# A nanobody against a BolA family regulator

The surface this nanobody covers is a patch of helices and adjoining loops, where leucines, alanines and prolines lie among polar side chains and exposed backbone. It belongs to a BolA family transcriptional regulator from the Erythrobacter/Porphyrobacter group.

Target: MPMTASQIEEAILTALPGARVELTDLAGDDDHWAATVTAPQFAGLSRVAQHKLVYNALGGRMGGVLHALQVTTVVPK

Starting nanobody: EVQLVESGGGLVQAGGSLRLSCVASGIIVSLTAMAWYRQPPGNERDWVATIIDDETNYADSVKGRFTVSRDNAKNTLYLQMNSLEPEDTATYYCWDYFNRIWGQGTLVTVSS

In silico complex, binder last:
């Protein structure tokens, strides 16, 4: 089952305390999402490691979500 | 069942050092993205350091003074804290990003 926007946001925020999450429904279909995640935990990590932290946040719920989720990671100033 | 148990906290004078341990069960520490957080008395938990794969990073306030490492044989995550300052006084927690599990915490008090 795909995750809702609320479920995606909560999973990320719980796993990355202090993060900010912005979700955009790319196609208006509740199935294709862009997530911009801003977290202090990203500073100094490679882009790959930053993305892995976000995907870890989704845990075992990552069935179809990876194909439908576009991730941008941002290091806070 | 995943469990994280922190230890190694205590009272130390400013300028001193401590090594914290986080012994894990139910996960393999070397395969798990993990972090240290700290909660100063009366404040929110603040991120301290992350280890994921072979990469580590640190909050600016501890960079150069703290080092995260792990011992795969003991399934243990470490935080080596050097040049401790009174501002480092906090309860320190280890964190499992995937399972979203905290340990119980270990208190570090740095006296001036």
């Amino acid at each position: 089952m795909p995750m809702t926007a609320s479920q995606i946001e909560e999973a990320i925020l719980t796993a990355l305390p202090g993060a900010r999450v912005e979700l955009t429904d790319l196609a208006g279909d509740d199935d294709h999402w862009a997530a911009t995640v801003t977290a202090p935990q990203f500073a100094g990590l490679s882009r790959v490691a930053q993305h892995k932290l976000v995907y870890n946040a989704l845990g075992g719920r990552m069935g179809g979500v990876l194909h439908a989720l576009q991730v941008t990671t941002v290091v806070p100033k | 069942e995943v469990q994280l148990v922190e230890s190694g906290g205590g009272l130390v004078q400013a300028g001193g050092s401590l090594r914290l341990s986080c012994v894990a069960s139910g996960i393999i520490v070397s395969l798990t993205a993990m972090a240290w957080y700290r909660q100063p008395p009366g404040n929110e938990r603040d991120w301290v350091a992350t280890i994921i794969d072979d990469e580590t990073n640190y909050a600016d306030s501890v960079k150069g003074r703290f080092t995260v490492s792990r011992d795969n044989a003991k399934n243990t995550l470490y935080l080596q804290m050097n040049s401790l300052e009174p501002e480092d006084t906090a309860t320190y927690y280890c964190w499992d990003y995937f399972n979203r599990i905290w340990g119980q915490g270990t208190l570090v008090t740095v006296s001036s």

All structures and binding outcomes here are computer predictions, not measurements. Numbering is sequential along each chain, not by an antibody scheme. Every swap is in the nanobody, and each trial is compared with the reference, the best design so far.

## Trial 1: tryptophan in place of Ala33, glutamine for Ile52, valine for Asn57 and Tyr97

Ala33 (CDR1) grazes the target's Leu53. In CDR2, Ile52 packs against target Leu45, Lys52 and Leu53, while Asn57 hydrogen-bonds to target backbone at Gln41 and Ala43. Tyr97 (CDR3) rests on target Leu16 and Leu53. What follows when all three loops change?

Prediction: Binding is much weaker, with no reliable placement. Crowding or lost nonpolar packing may be responsible.

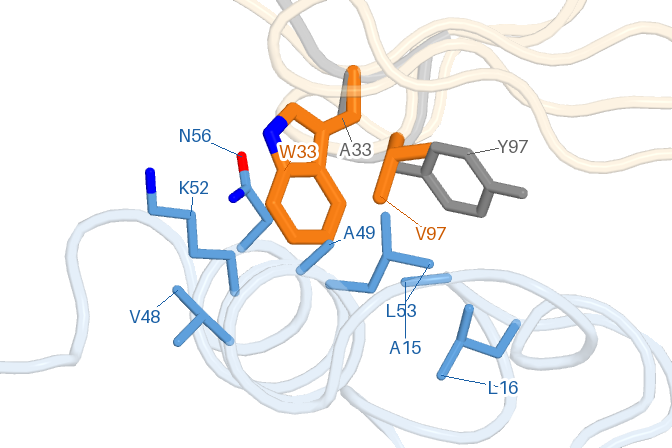
Val97 and Trp33 overlaid on the reference pose near target Leu16 and Leu53, with old side chains gray, new ones orange and target residues blue. Here and below, any dashes link polar atoms that lie close in one sampled model; the text goes by what most predictions agree on, which may be fewer bonds.

## Trial 2: aspartate in place of Thr32 and Glu55, valine for Ile52, leucine for Phe98

Thr32 has no steady partner, and Ile52 covers the target's leucines. Glu55 (CDR2) hydrogen-bonds to target Ser46, and Phe98 (CDR3) lies on target Asn56 and Gly59. How do these replacements fare?

Prediction: Binding is about unchanged, and the reference stays. Asp32 forms a salt bridge with target Lys52, Val52 still packs on Leu53, and Asp55 holds Ser46, but Leu98 only brushes Asn56. Gains and losses may cancel.

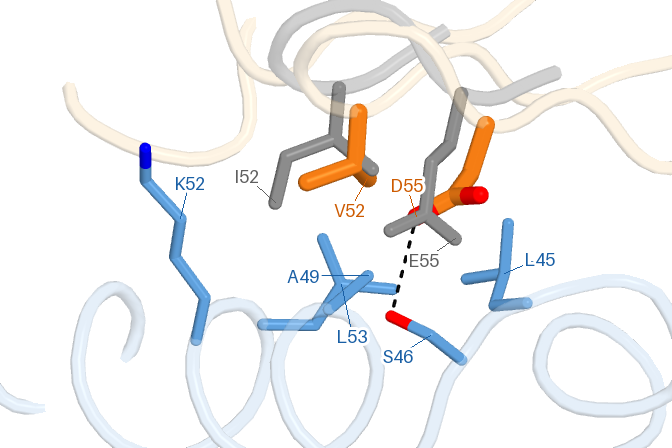
Val52 and Asp55 beside target Ser46, Lys52 and Leu53.

## Trial 3: valine in place of Trp95, serine for Tyr97, arginine for Phe98

Trp95 packs on the target's Ala15 and hydrogen-bonds to its backbone, while Tyr97 and Phe98 cover target Leu53 and Asn56. What happens without these CDR3 rings?

Prediction: The variant falls far behind, lacking a credible pose. It probably gives up too much nonpolar surface.

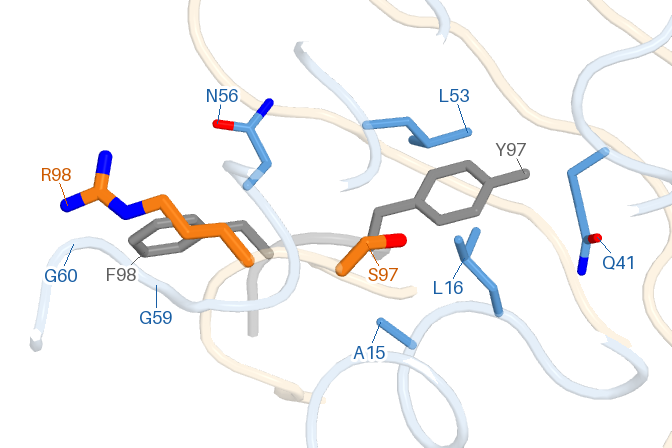
Ser97 and Arg98 near target Leu16, Leu53 and Asn56.

## Trial 4: glutamine in place of Thr50 and Tyr97, arginine for Glu55, tryptophan for Arg100

Thr50 (CDR2) brushes the target's Gln41 and Leu53, Tyr97 covers Leu53, and Glu55 holds Ser46. Arg100 (CDR3) hydrogen-bonds to target Ala57's backbone, near the like-charged Arg61. Is this exchange favorable?

Prediction: Binding is far weaker, and no dependable complex emerges. Arginine cannot accept hydrogen bonds as glutamate does, one of several possible causes.

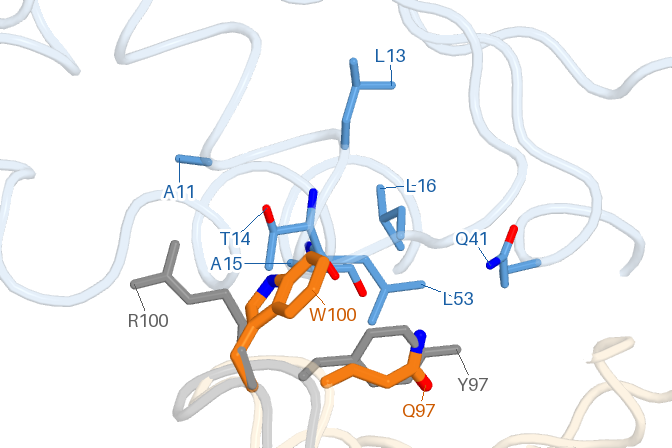
Trp100 and Gln97 overlaid on the reference pose near target Thr14 and Leu53.

## Trial 5: serine in place of Asp53, isoleucine for Thr56

In CDR2, Asp53 forms a salt bridge with the target's Lys52, and Thr56 skims target Leu45. Which way does binding move?

Prediction: It is stronger, and this becomes the reference. Ser53 only grazes the lysine, and Ile56 has no steady partner. The nanobody's Tyr37 gains a hydrogen bond to target Pro17's backbone, while Phe98 leaves Gly59. These contacts do not clearly explain the gain, but the salt bridge appears dispensable.

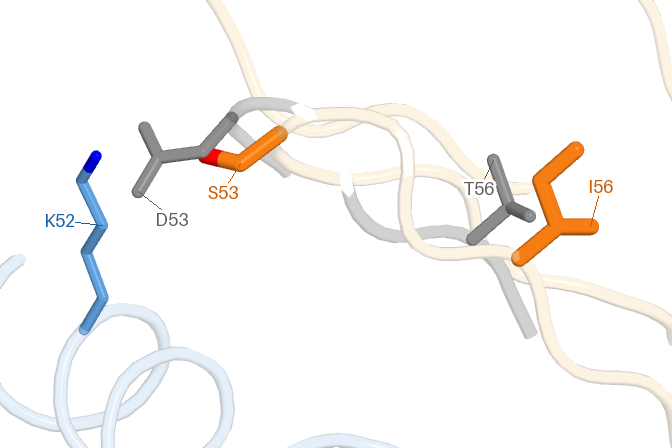
Ser53 and Ile56 with target Lys52.

## Trial 6: proline in place of Ala33, valine for Tyr97

Ala33 lightly touches the target's Leu53, and Tyr97 spans Leu16 and Leu53. Does this nonpolar pair suit the site?

Prediction: The design comes out far behind, with its placement uncertain. Proline restricts the backbone and valine fills less space, but neither can be blamed alone.

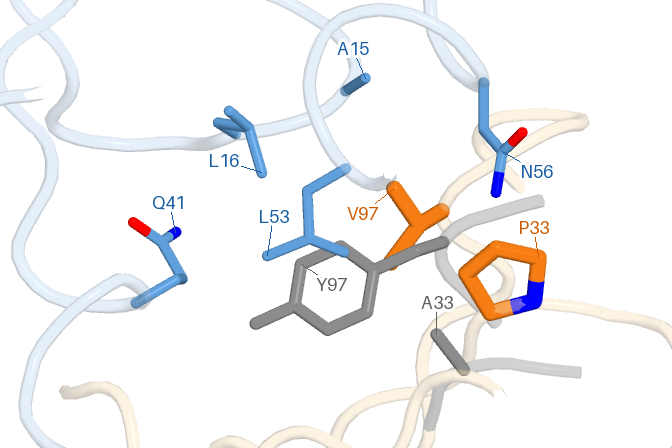
Val97 and Pro33 near target Leu53 and Asn56.

## Trial 7: threonine in place of Ser53, aspartate for Asn57, tyrosine for Phe98, histidine for Arg100

Ser53 grazes the target's Lys52, and Phe98 packs on Lys52 and Asn56. Asn57 and Arg100 both hydrogen-bond to target backbone. How much do modest chemical differences matter?

Prediction: Binding is much weaker, without a trustworthy pose. Aspartate lacks asparagine's donor group and histidine lacks arginine's reach, so backbone bonds may suffer.

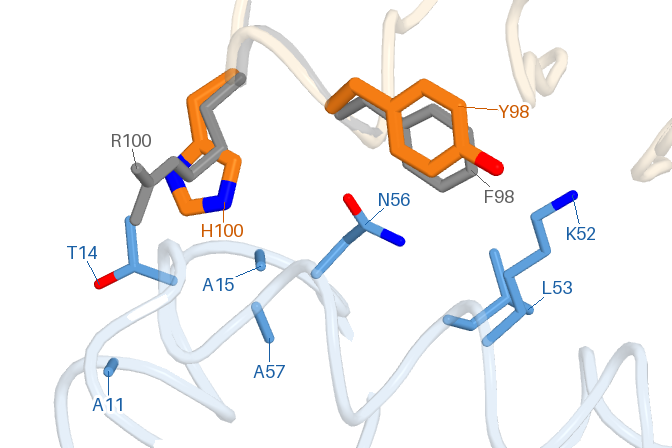
His100 and Tyr98 overlaid on the reference pose near target Asn56 and Ala57.

## Trial 8: phenylalanine in place of Glu55 and Tyr97, glycine for Asn57

Glu55 and Asn57 hydrogen-bond along the target's loop from Gln41 to Ser46, while Tyr97 covers Leu16 and Leu53. What do nonpolar replacements bring?

Prediction: They land far behind, with no settled pose. Neither new CDR2 residue has a side chain that can hydrogen-bond, a plausible cause.

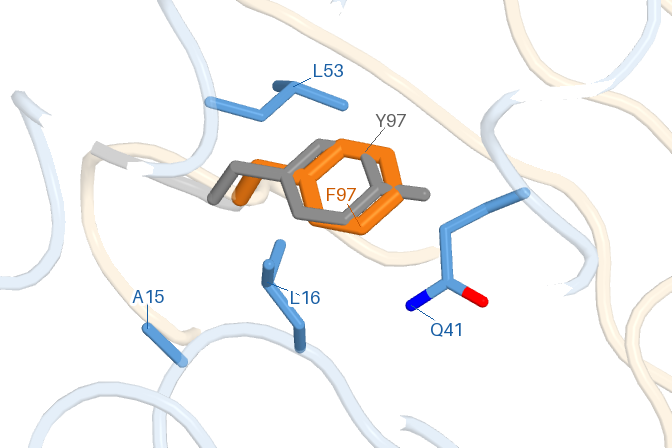
Phe97 near target Leu16 and Leu53.

## Trial 9: asparagine in place of Glu55, tyrosine for Asn57, leucine for Phe98, glutamine for Arg100

Glu55 and Asn57 hold that same target loop, while Phe98 and Arg100 meet target Asn56 and Ala57. How does the interface respond?

Prediction: Binding weakens greatly, and placement is unreliable. Tyrosine may be too bulky so close to the target's backbone.

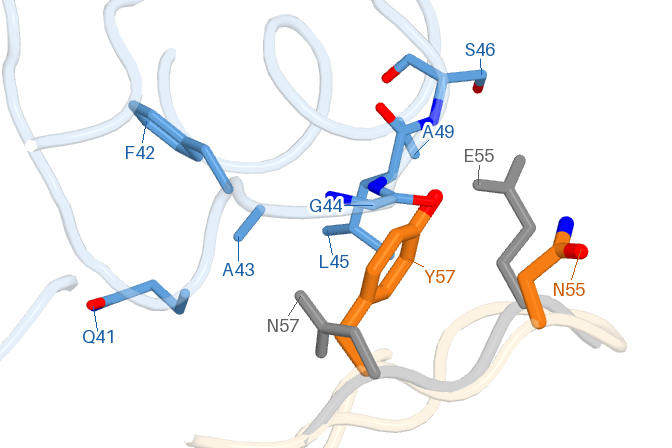
Tyr57 and Asn55 overlaid on the reference pose near target Gln41, Leu45 and Ser46.

## Trial 10: serine in place of Asn57, valine for Tyr97, leucine for Phe98

Asn57 bonds to the target's Gln41 and Ala43, Tyr97 covers Leu16 and Leu53, and Phe98 meets Lys52 and Asn56. What happens when all three shrink?

Prediction: The variant comes out ahead and is the new reference. Ser57 keeps the Gln41 backbone bond, Val97 packs on target Leu53, Asn56 and Ala57, and Leu98 meets Asn56 and Gly59. The nanobody's Ala33 gains a backbone hydrogen bond to Asn56, and Thr50 packs on Leu53, though some contacts with target Pro17 and Ala49 go.

Smaller side chains may let the nanobody settle closer to the helix. Val97 also appears in trials 1 and 6, so its value seems to depend on its companions.

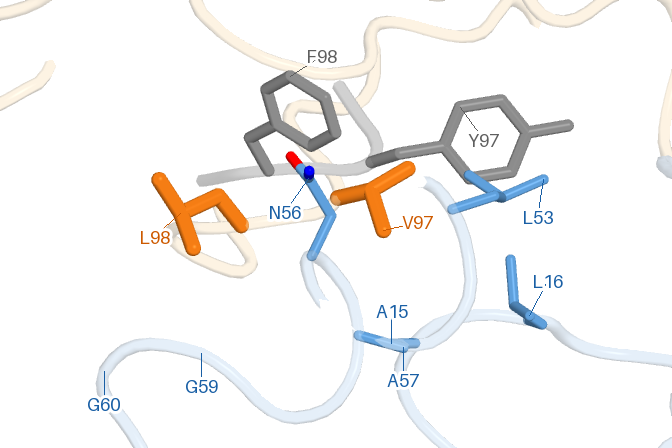
Val97 and Leu98 beside target Leu53, Asn56 and Gly59.

## Trial 11: glutamine in place of Ala33, glutamate for Ser53, phenylalanine for Ser57, alanine for Tyr58

Ala33, Ser53 and Ser57 now hydrogen-bond to the target's Asn56, Lys52 and Gln41, respectively. Tyr58 (CDR2) skims target Ala43. Where does this combination land?

Prediction: Far behind, with no convincing pose. Three small contact residues grow, which may crowd the interface.

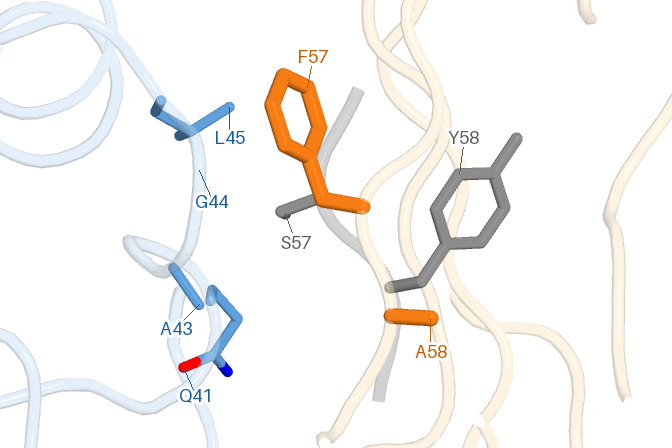
Phe57 and Ala58 near target Gln41 and Ala43.

## Trial 12: serine in place of Glu55, tryptophan for Tyr58, glutamine for Leu98

Glu55 bonds to the side chain and backbone of the target's Ser46. Tyr58 skims Ala43, and Leu98 covers Asn56 and Gly59. Does binding shift?

Prediction: It is weaker. Ser55 loses both Ser46 bonds, probably being too short, and Trp58 adds no contact. Gln98 keeps only target Asn56, and Ala33's hydrogen bond disappears.

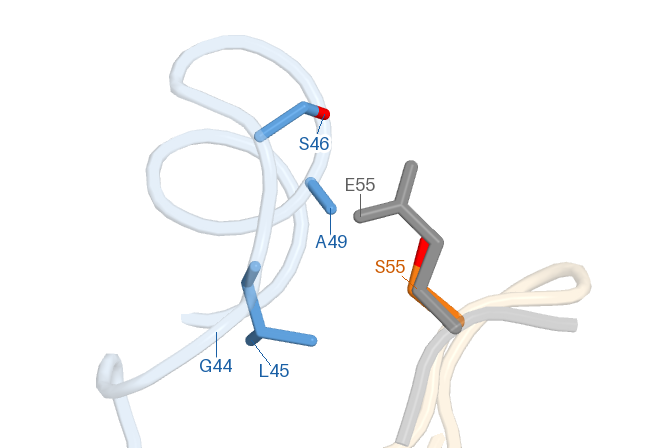
Ser55 near target Leu45, Ser46 and Ala49.

## Trial 13: aspartate in place of Glu55, alanine for Ser57, leucine for Val97, histidine for Arg100

Glu55 and Ser57 hold the target's loop, and Val97 sits on Leu53. Arg100 bonds to target backbone at Ala11 and Ala57. Are these near relatives interchangeable?

Prediction: Together they bind much more weakly, with no assured pose. Asp55 is tolerated in trial 2, so suspicion falls more on the others, including the loss of Ser57's hydroxyl.

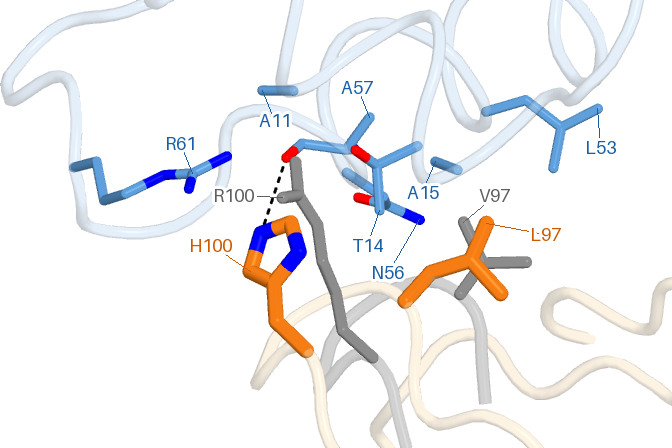
His100 and Leu97 near target Ala11, Leu53 and Ala57.

## Trial 14: tryptophan in place of Ser53, threonine for Glu55, phenylalanine for Leu98

Ser53 and Glu55 hydrogen-bond to the target's Lys52 and Ser46, and Leu98 covers Asn56 and Gly59. What comes of two added rings and a shorter side chain?

Prediction: The design trails badly and has no clear placement. Earlier references carry Phe98, so the CDR2 swaps are likelier causes.

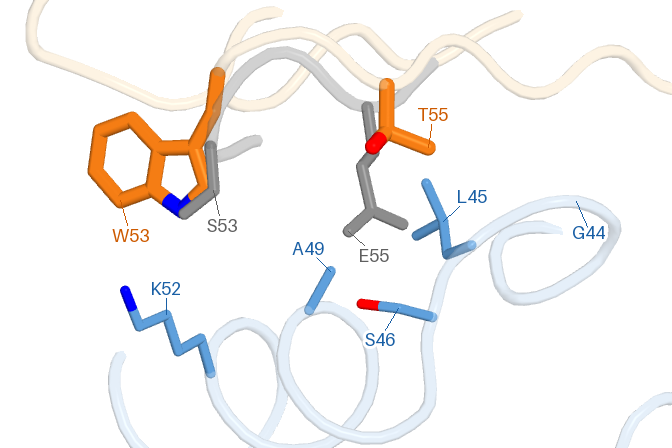
Thr55 and Trp53 near target Ser46 and Lys52.

## Trial 15: glutamine in place of Ser53, isoleucine for Glu55

Ser53 and Glu55 bond to the target's Lys52 and Ser46. What if only these two change?

Prediction: Binding is far weaker, leaving the pose unresolved. Isoleucine offers Ser46 no polar partner, though glutamine's size may also matter.

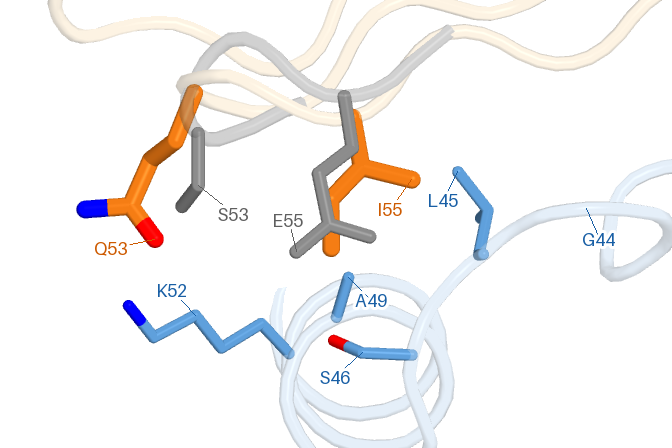
Ile55 and Gln53 overlaid on the reference pose near target Ser46 and Lys52.

## Trial 16: proline in place of Ala33, phenylalanine for Tyr58 and Leu98, lysine for Arg100

Ala33 and Leu98 both meet the target's Asn56, and Tyr58 skims Ala43. Arg100 bonds to Ala11 and Ala57, close to target Arg61. How does this set compare?

Prediction: Binding is stronger, making this the reference. Lys100 keeps the Ala57 bond and packs on target Ala11, Thr14 and Ala15, no longer contacting Arg61, which may ease repulsion. Phe98 covers Asn56 and Gly59, and Phe58 still skims Ala43. Pro33 packs on Asn56 without alanine's hydrogen bond, while Val97 retains only Leu53.

Pro33 and Val97, the pair from trial 6, now belong to a favored design, so context evidently matters.

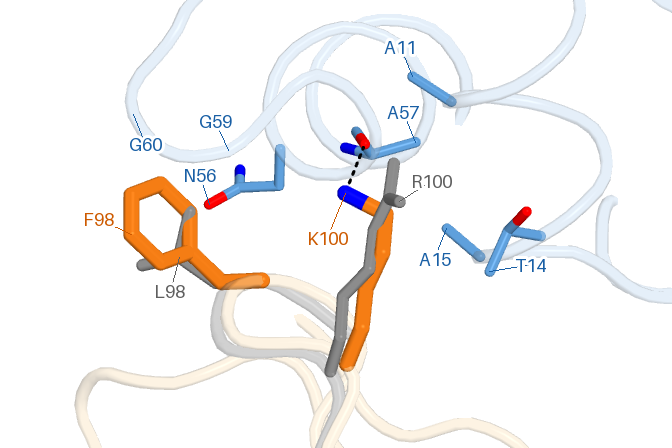
Lys100 and Phe98 beside target Thr14, Asn56 and Ala57.

## Trial 17: asparagine in place of Thr50, glycine for Ser53 and Lys100, isoleucine for Ser57

Thr50 packs on the target's Leu53, and Ser53 grazes Lys52. Ser57 and Lys100 hydrogen-bond to target backbone. What is the net effect?

Prediction: The variant finishes far behind, without a reliable pose. Losing backbone bonds at both ends of the site is a likely contributor.

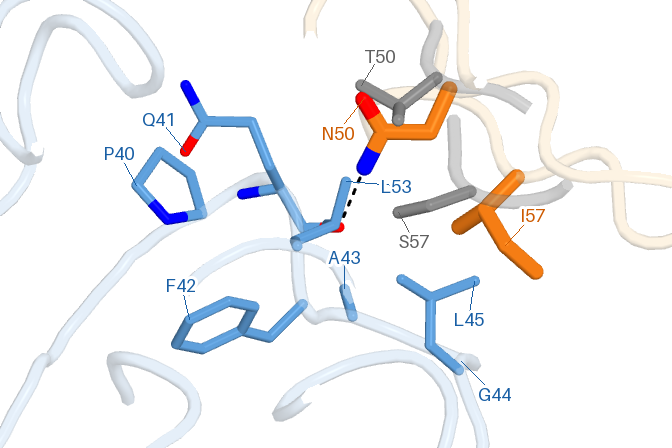
Ile57 and Asn50 near target Gln41, Ala43 and Leu53.

## What this target wants from a binder

The best design comes from trial 16 and carries forward the swaps of trials 5 and 10, with Phe98 restored. Its predicted binding is much stronger than the start's, and its modelled interface is moderately confident.

Final nanobody: EVQLVESGGGLVQAGGSLRLSCVASGIIVSLTPMAWYRQPPGNERDWVATIISDEISFADSVKGRFTVSRDNAKNTLYLQMNSLEPEDTATYYCWDVFNKIWGQGTLVTVSS

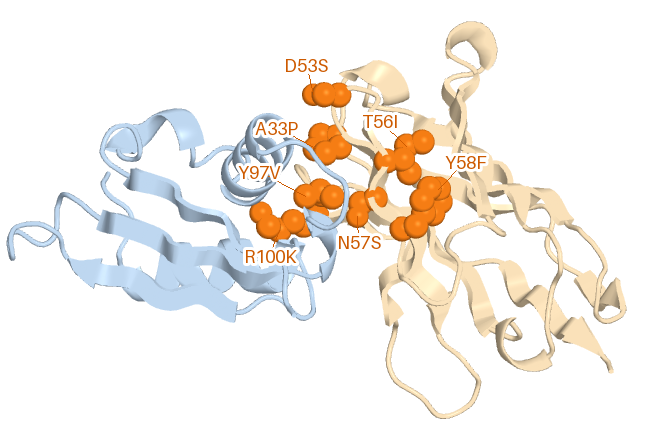
The final complex, target pale blue and nanobody pale orange, with side chains changed from the start as orange spheres.

The predictions favor a compact, largely nonpolar center. The nanobody's Thr50, Ile52 and Val97 surround target Leu53, while Pro33 and Phe98 pack on target Asn56. Framework residues Tyr37 and Trp47 cover target Pro17, Pro40 and Gln41, and CDR3's Trp95 holds Ala15.

Around that center, they favor hydrogen bonds to target backbone: an acidic residue at nanobody position 55 for Ser46, a small donor at 57 for Gln41 and Ala43, and a long, flexible donor at 100 for Ala57.

They disfavor designs with bulky residues at 53 or 57, nonpolar ones at 55, or CDR3 stripped of its nonpolar side chains. Because swaps always come in groups, these preferences describe combinations more securely than single residues.